# Reshaping a minibinder against phosphoglycolate phosphatase

The surface of phosphoglycolate phosphatase covered by this binder was made mostly of helices and their adjoining loops. It offered a mixture of hydrophobic side chains, charged groups and exposed backbone, and a 77-residue minibinder lay across it with three helices. All structures and binding effects described here were inferred by computation, not observed in experiments.

Target sequence: MTSDKVAILFDIDGTLIVTDGAGSTSWSMAFKEIYNIDAQIDRYSDIGMTDPEVARRTFEAVIGRAPTKAEFSRLLERRMHYLTESVQDSKGYHVLPGVEDLLPKLIAQGYLLGLVTGNLEAAAHIKLHRASLNRFFSFGGYGSDSPSRTELTILAMRRANVIYGGSITHDEFIAIGDTPNDIIAAHEAGIECIAVASHKYDVDTLKAAGADFVLASLLDELPFKLKM

Starting binder: MRRRRRTPEERERERRILEAILEMLDRGDFYSTDIAKNLLLLVLRGDSEEERLAILKEIDAMSAEEIRRIAEELLRE

Backbone model:
């Protein structure tokens, strides 16, 4: 079946946690502050899109032109300020089923855990901080590194190999995410992907998108073993 | 915590991880200590799941200053 694994790459939103709109709220607050515009972030973003892509597409849609580098940087910085508040204040924020038990178990078993996320690095850690999940992840590929989720996945793999000494092969990585974009990025990076039907995409959709395995949630047993 | 003798390859891997811990702590982000804790676990990991869980709990209680001190000590070995 699948090879034994060394490293697991997790998506955040819809896989580990739900922020219940805190991400979108923080963008809306930043646009309101800077431009006095009530931007509807959800209209201009697709699930799994990177933070820079969301920012750029929303800016272009509501301002009518591309942002300058300075405008883009300011927007991202102000969004980060508001994200801290909106994540903390989100009443619907929760950790998805199975996650809190799984992560310490995987660490105890000896896996290397990392993140692959469209969030800016600070945004990823702000979101995970509320649930005390940062301590399980020692590396990542973040939206701040590249607009391409495939490139983020490759970068996370390289960072893992720096830690482990360059010996982890592609078949010893596995990605875990909840969207077709997670599956596509993993496959383009040359690794397998488990899709979890924990958020917006059901099992049949994730199977049709080509996931190597589909789980209903992270309460289900993972379909691989630690490489000994 | 006592560590078993390491091969040259294991020693070099541990050195890289310890340097990564110090670099992470030098960044000074509010989450840097948490990531450094996970990296330290990769160096101090036990030989069984039970030992690794016990070490995880021990590391979870550490401050950034304690983690830095331990990493610097281990780099001198």
């Amino acid at each position: 079946m699948t090879s034994d694994k060394v490293a697991i790459l997790f998506d955040i939103d819809g896989t580990l946690i739900v922020t219940d709109g805190a991400g979108s709220t923080s963008w809306s607050m930043a646009f309101k502050e800077i431009y006095n515009i009530d931007a509807q972030i959800d209209r201009y973003s697709d699930i799994g899109m990177t933070d820079p892509e969301v920012a750029r597409r929303t800016f272009e849609a509501v301002i009518g032109r591309a942002p300058t580098k300075a405008e883009f940087s300011r927007l991202l910085e102000r969004r980060m300020h508001y994200l801290t508040e909106s994540v903390q204040d989100s009443k619907g924020y929760h950790v998805l089923p199975g996650v809190e038990d799984l992560l310490p178990k995987l660490i105890a078993q000896g896996y290397l855990l990392g993140l692959v996320t469209g969030n800016l690095e600070a945004a990823a850690h702000i979101k995970l901080h509320r649930a005390s999940l940062n301590r399980f992840f020692s590396f990542g590929g973040y939206g701040s590194d590249s607009p391409s989720r495939t490139e983020l996945t490759i970068l996370a793999m390289r960072r893992a190999n720096v830690i482990y000494g360059g010996s982890i092969t592609h078949d010893e990585f596995i990605a875990i995410g909840d969207t077709p974009n997670d599956i596509i990025a993993a496959h383009e990076a040359g690794i397998e992907c488990i899709a979890v039907a924990s958020h917006k995409y059901d099992v049949d959709t994730l199977k049709a998108a080509g996931a190597d395995f589909v789980l209903a949630s992270l309460l289900d047993e993972l379909p691989f073993k630690l490489k000994m | 915590m006592r560590r078993r003798r390491r091969t040259p390859e294991e020693r070099e891997r541990e050195r890289r991880i310890l340097e990564a811990i110090l670099e992470m702590l030098d960044r000074g982000d509010f989450y840097s200590t948490d990531i450094a804790k996970n990296l330290l676990l990769l160096v101090l990991r036990g030989d069984s799941e039970e030992e690794r869980l016990a070490i995880l709990k021990e590391i979870d209680a550490m401050s950034a200053e304690e983690i830095r001190r331990i990493a610097e000590e281990l780099l001198r070995e």

At the start, binder helix 1 reached the target's V162, I163 and Y164 and formed a salt bridge with its E121. Helix 2 ran over target H125, the stretch from N134 to S138, and I107 and L112. Helix 3 met target A108, Q109 and R135. Every substitution below was made in the binder, on the best design so far.

## Design 1: D34W

D34W, in helix 2, was expected to reduce affinity sharply. The aspartate had rested against target N134 and R135, whereas the tryptophan variant could not be placed reliably on the target. A small acid suits the neighborhood of an arginine, so lost charge or added bulk may have been responsible.

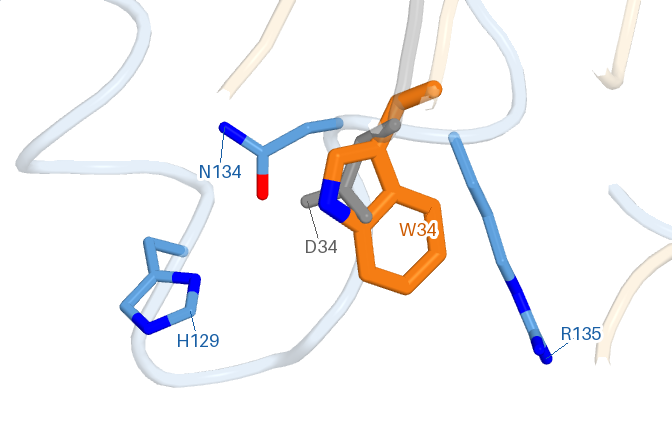
D34W beside target H129, N134 and R135, with the old side chain in gray, the new one in orange and target residues in blue. These views use one predicted model apiece and draw its polar contacts as dashes; only those that persist from model to model count as bonds in the text.

## Design 2: D34R

With D34R, predicted affinity was far lower than for the starting design. No trustworthy binding arrangement emerged, so there were no new contacts to inspect. Putting a long, positive side chain next to target R135 plausibly turned attraction into repulsion.

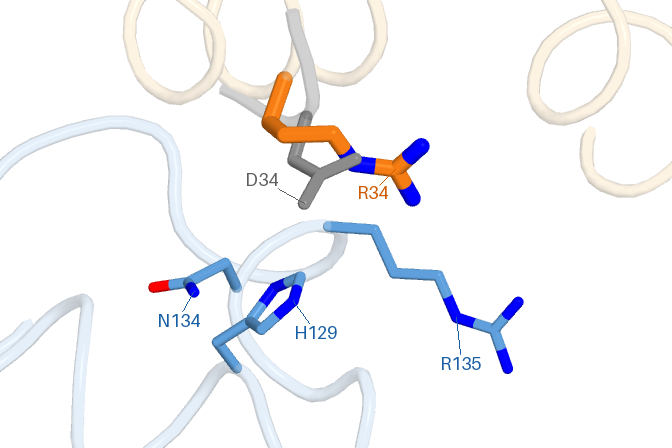
D34R with target H129, N134 and R135.

## Design 3: D34Q and E49I

Pairing D34Q with E49I in helix 3 decreased predicted affinity greatly, and the starting design remained the best so far. Binder D34 had touched target N134 and R135, and binder E49 had touched target A108, but the new complex was too uncertain to interpret. Position 34 was the likelier cause given the earlier designs, although E49I was not tested alone.

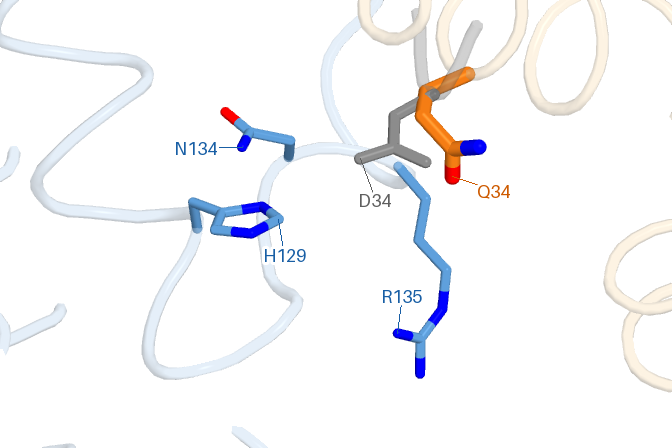
D34Q near target H129, N134 and R135.

## Design 4: M24R and Y31W

M24R in helix 1 and Y31W in helix 2 were together expected to enhance affinity, and both were carried forward. The methionine had made no lasting contact, while the arginine formed a salt bridge with target E121, already the partner of binder R27. The tyrosine had leaned on target H125, and the larger tryptophan spread over A122, H125 and I126.

In helix 3, binder L56 also gained packing against target P104, as did binder D60 against target R135. Both charge pairing and wider aromatic coverage were reasonable sources of the gain, but their shares could not be separated.

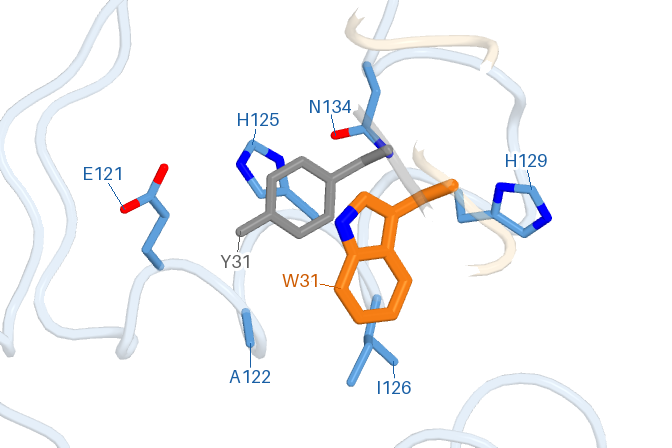
Y31W among target E121, A122, H125, I126, H129 and N134.

## Design 5: R13F and L56V

Predicted affinity was lower than for design 4 with R13F and L56V. In helix 1, the arginine had lain against target I163, and phenylalanine covered both I163 and Y164. In helix 3, the shorter valine gave up leucine's contact with target P104 and only grazed I107. Binder N38 also lost its hydrogen bond to the backbone of target F136. These losses may have outweighed the added aromatic packing.

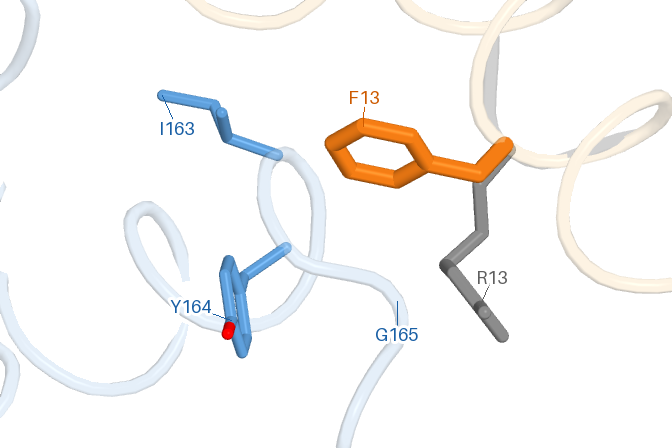
R13F near target I163, Y164 and G165, with the old binder superimposed on the new pose.

## Design 6: E51D

E51D left predicted affinity essentially unchanged, so design 4 stayed in place. Neither acid at this helix 3 position engaged the target consistently. Some contacts shifted elsewhere, including those of binder W31, but shortening a side chain outside the interface while keeping its charge seemed to matter little.

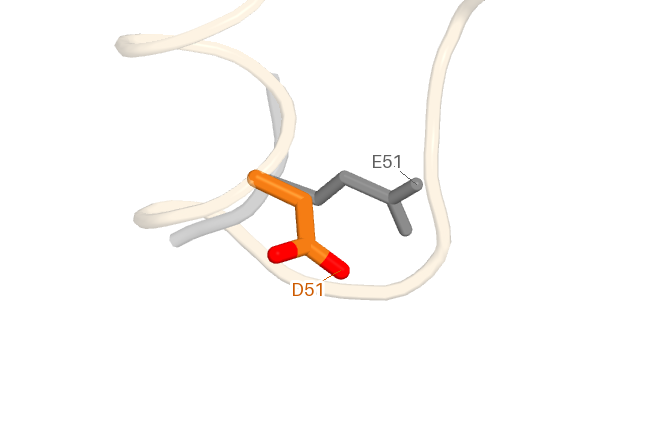
E51D, with no target residue near enough to be drawn.

## Design 7: E49P and L56M

Predicted affinity increased with E49P and L56M, both in helix 3, and this became the best design so far. Proline kept the glutamate's contact with target A108. Methionine lay against target I107 and R135, where leucine had met P104.

A flexible methionine can settle along the aliphatic part of an arginine, and proline can favor the start of a helix. Either might have helped, but the pair was only assessed together. The gain came even though binder D29 now sat near the similarly charged target E121.

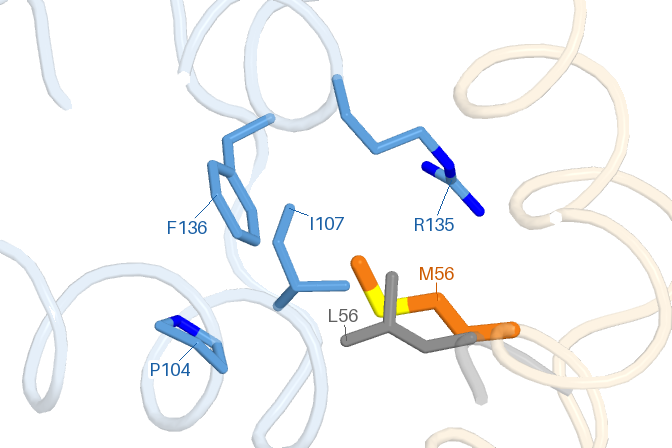
L56M with target P104, I107, R135 and F136.

## Design 8: W31Y and N38H

W31Y and N38H, both in helix 2, were expected to hurt considerably relative to design 7. Tryptophan had covered target E121, A122 and H125, while tyrosine met H125 and H129. Histidine kept the asparagine's hydrogen bond to target S138, bonded to the backbone of R135 instead of F136, and packed along R135 to S138.

The extra packing did not rescue the design. The ring may have fitted this site less well than a small amide, though the loss of tryptophan could also have contributed.

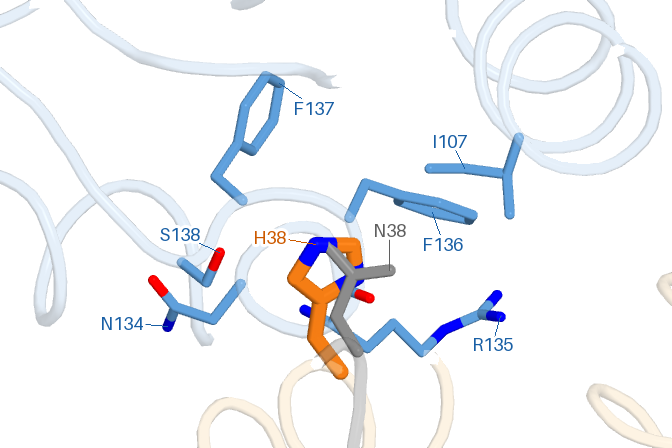
N38H beside target I107 and the stretch from N134 to S138.

## Design 9: R52F and L53V

R52F with L53V in helix 3 made predicted affinity much lower. Arginine had donated hydrogen bonds to the backbone of target A108 and Q109, whereas phenylalanine could only rest against I107 and A108. Valine fell short of target A108, which leucine had reached. Together, the changes probably loosened the hold of helix 3.

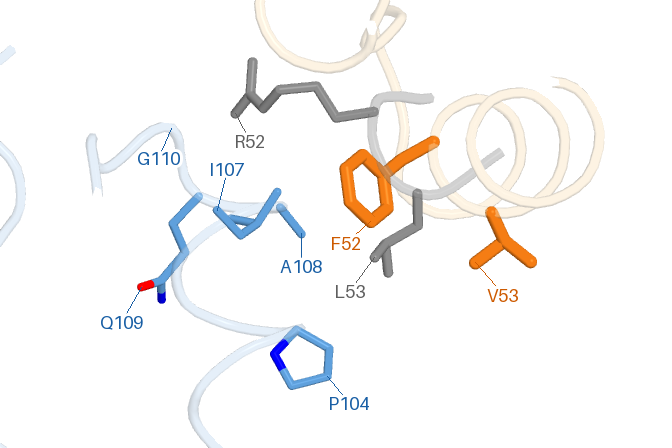
R52F and L53V facing target P104, I107, A108, Q109 and G110.

## Design 10: D34M and L42F

A steep decrease in predicted affinity followed D34M and L42F in helix 2. Previously the aspartate had met target N134 and R135, and the leucine had met L112. Afterward, the binder had no dependable placement. That matched every earlier replacement of D34, so little could be concluded about phenylalanine at position 42.

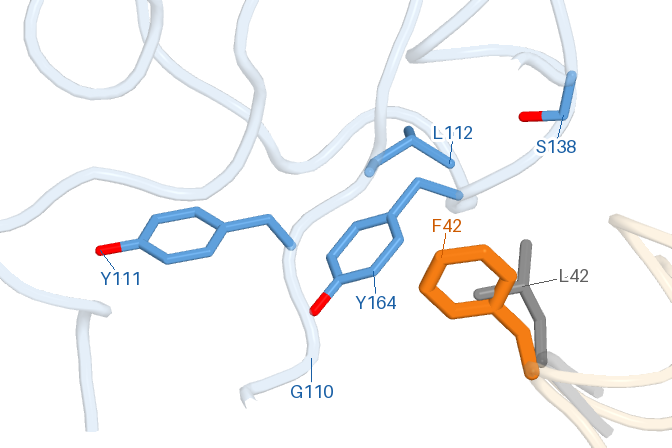
L42F near target G110, Y111, L112, S138 and Y164.

## Design 11: L44A

L44A was expected to neither help nor hurt, and it was not kept. This loop position had no persistent contact with the target as leucine or as alanine. Binder I17 lost its packing against target I163 and binder D29 was no longer close to target E121, with no clear net effect.

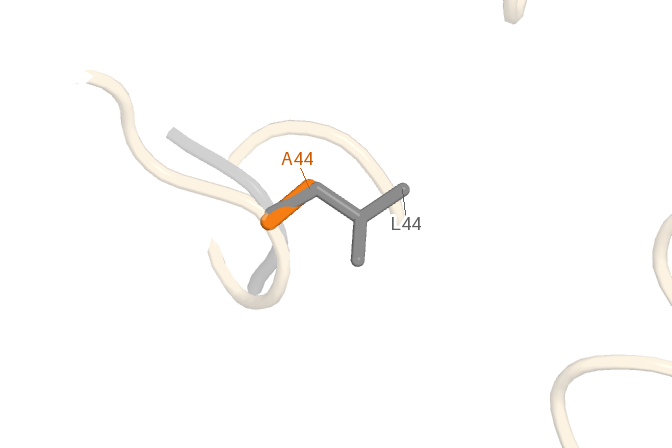
L44A, with no target residue within drawing range.

## Design 12: W31F and I35V

Combining W31F and I35V in helix 2 was expected to reduce affinity. Phenylalanine retained target A122 and H125 but lacked tryptophan's contact with E121. Valine lost isoleucine's packing against target S138 and merely brushed H125, and binder L39 came away from target I163. Both substitutions preserved hydrophobic character, so the smaller side chains probably filled the interface less completely.

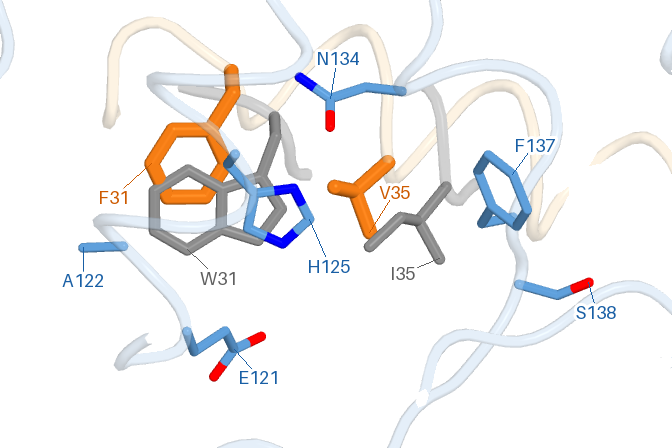
W31F and I35V with target E121, A122, H125 and S138.

## Design 13: R27A and L42I

With R27A and L42I, predicted affinity decreased. Alanine removed the salt bridge from position 27 in helix 1 to target E121, and binder W31 also lost contact with that glutamate. In helix 2, isoleucine touched target I163 where leucine had touched L112. The missing charge pair was a plausible cause, although the altered packing could not be excluded.

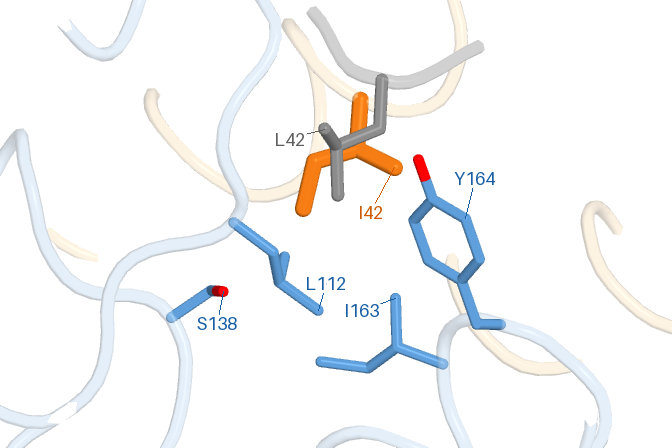
L42I among target L112, S138, I163 and Y164.

## Design 14: F30D and N38Y

F30D and N38Y together were expected to hurt badly. From the loop before helix 2, phenylalanine had covered target H125, I126 and H129, while aspartate hardly reached H129. Tyrosine at position 38 packed widely, from target I107 and L112 to S138, and hydrogen-bonded to the backbone of L113. However, it gave up asparagine's bonds to target F136 and S138. Broader contact apparently could not replace the aromatic cover, the original hydrogen bonds, or both.

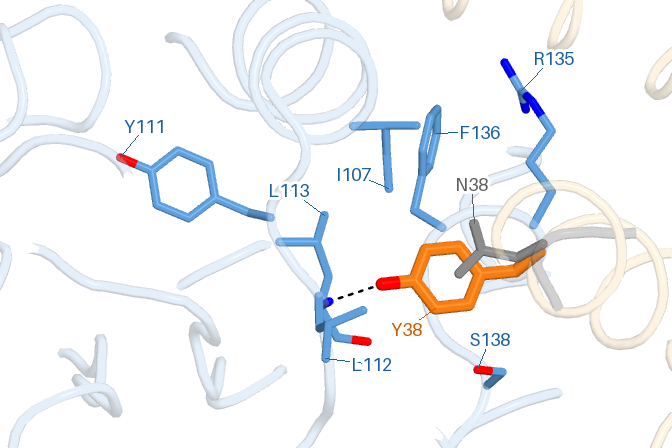
N38Y surrounded by target I107, L112, L113, R135, F136 and S138.

## Design 15: R52T

Predicted affinity held about level with R52T, leaving design 7 as the best so far. Threonine still sat against target A108 but lacked arginine's hydrogen bonds to the backbone of A108 and Q109. Those bonds therefore looked dispensable. By inference, the large drop in design 9 owed more to the bulky phenylalanine, the shortening of binder L53, or their combination.

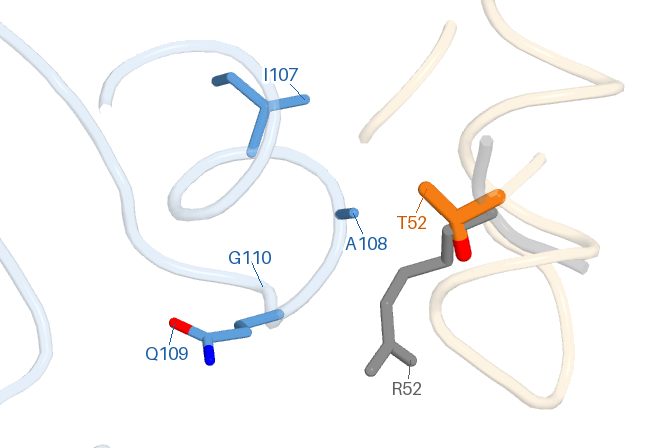
R52T next to target I107, A108, Q109 and G110.

## Design 16: L42H

L42H in helix 2 gave higher predicted affinity than design 7 and was carried forward. Histidine preserved leucine's contact with target L112 and added Y164. Helix 1 engaged more too: binder R13 hydrogen-bonded to the backbone of target D4, and binder I17 and A20 met target Y164 and I163, respectively. Binder L39 lost its contact with target I163, and binder R52 its bond to target Q109.

As the only substitution, L42H accounted for the gain. Its flat, partly polar ring may have suited the neighboring tyrosine and helped helix 1 settle.

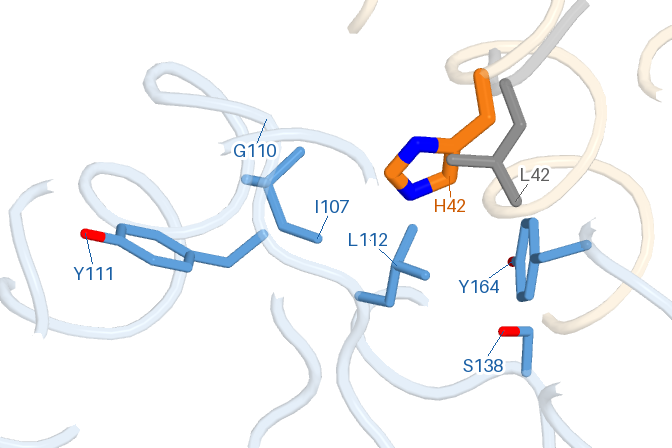
L42H with target I107, Y111, L112, S138 and Y164.

## Design 17: R13W and D60Q

Compared with design 16, R13W plus D60Q was expected to reduce affinity greatly. The helix 1 arginine had hydrogen-bonded to the backbone of target D4 and Y164. Tryptophan instead bonded to the backbone of G165 and lay against Y164 and G165. In helix 3, neutral glutamine lost the aspartate's salt bridge and scarcely contacted target R135. Each substitution removed a charged group from the interface, and either could have been costly.

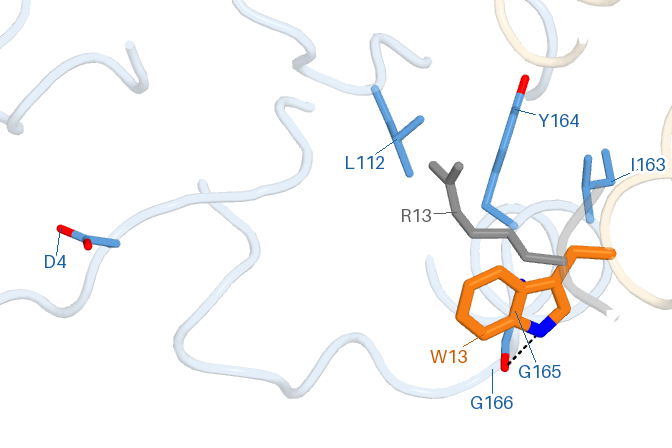
R13W near target D4, I163, Y164, G165 and G166.

## Design 18: R13Y and R27H

R13Y and R27H, both in helix 1, lowered predicted affinity and were not kept. Tyrosine stayed against target Y164 without arginine's backbone hydrogen bonds, and histidine did not maintain the link to target E121. Elsewhere, binder R45 lost a salt bridge with target D4, and binder M56 lost its packing against target R135. The rings seemingly lacked the reach and charge that arginine supplied at one or both sites.

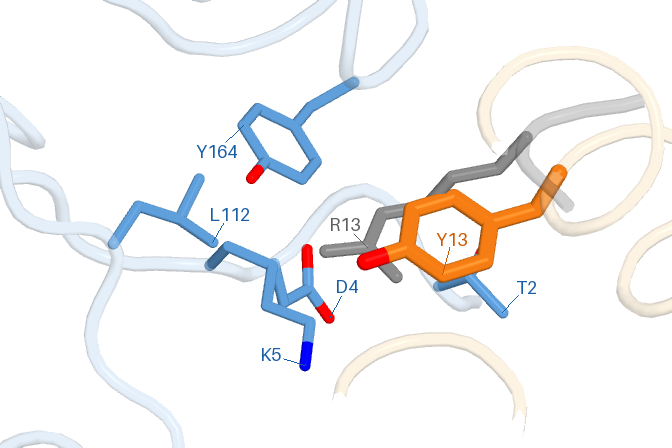
R13Y beside target T2, D4, K5, L112 and Y164.

## The best design overall

Design 16 finished best, carrying M24R, Y31W, L42H, E49P and L56M. Its predicted affinity was far higher than that of the starting design, and its interface was modelled with confidence.

Final binder: MRRRRRTPEERERERRILEAILERLDRGDFWSTDIAKNLLLHVLRGDSPEERLAIMKEIDAMSAEEIRRIAEELLRE

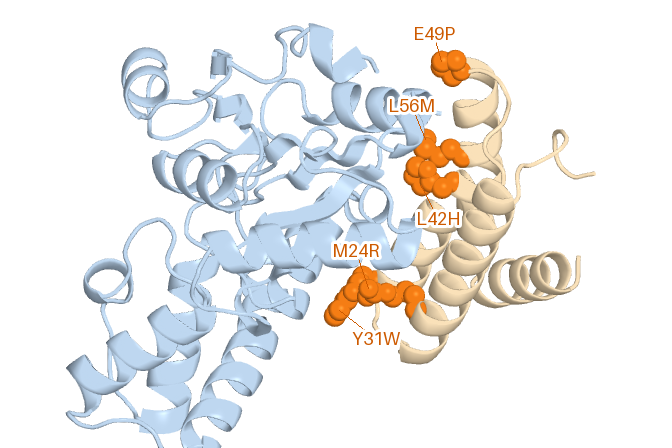
The whole final complex, with the target in pale blue, the binder in pale orange and side chains that differ from the start as orange spheres.

## What this target wants from a binder

Along helix 2, the predictions favored small polar residues: aspartate at binder position 34 against target N134 and R135, and asparagine at 38 bonding to target S138 and the nearby backbone. The evidence for D34 was strongest, since every replacement left the complex uncertain. N38 was only changed alongside other residues.

Around that center, they favored rings and full-sized hydrophobic side chains. Binder F30 and W31 covered the target helix bearing H125, and binder H42 met target L112 and Y164. Binder I35 packed against target S138, while binder P49, L53 and M56 lined the surface formed by target P104, A108 and R135.

The preferred charges complemented the target, with arginines at binder positions 24 and 27 for E121 and aspartate at 60 for R135. Binder R13 and R45 engaged the backbone and side chain of target D4, respectively. Most of these preferences rested on paired substitutions, and R45 was never varied.

The predictions argued against replacing binder D34, putting rings at 13 or 38, trimming interface side chains to valine, and removing salt bridges, even where new packing appeared in return. Binder positions 44, 51 and 52 tolerated the smaller residues tried there.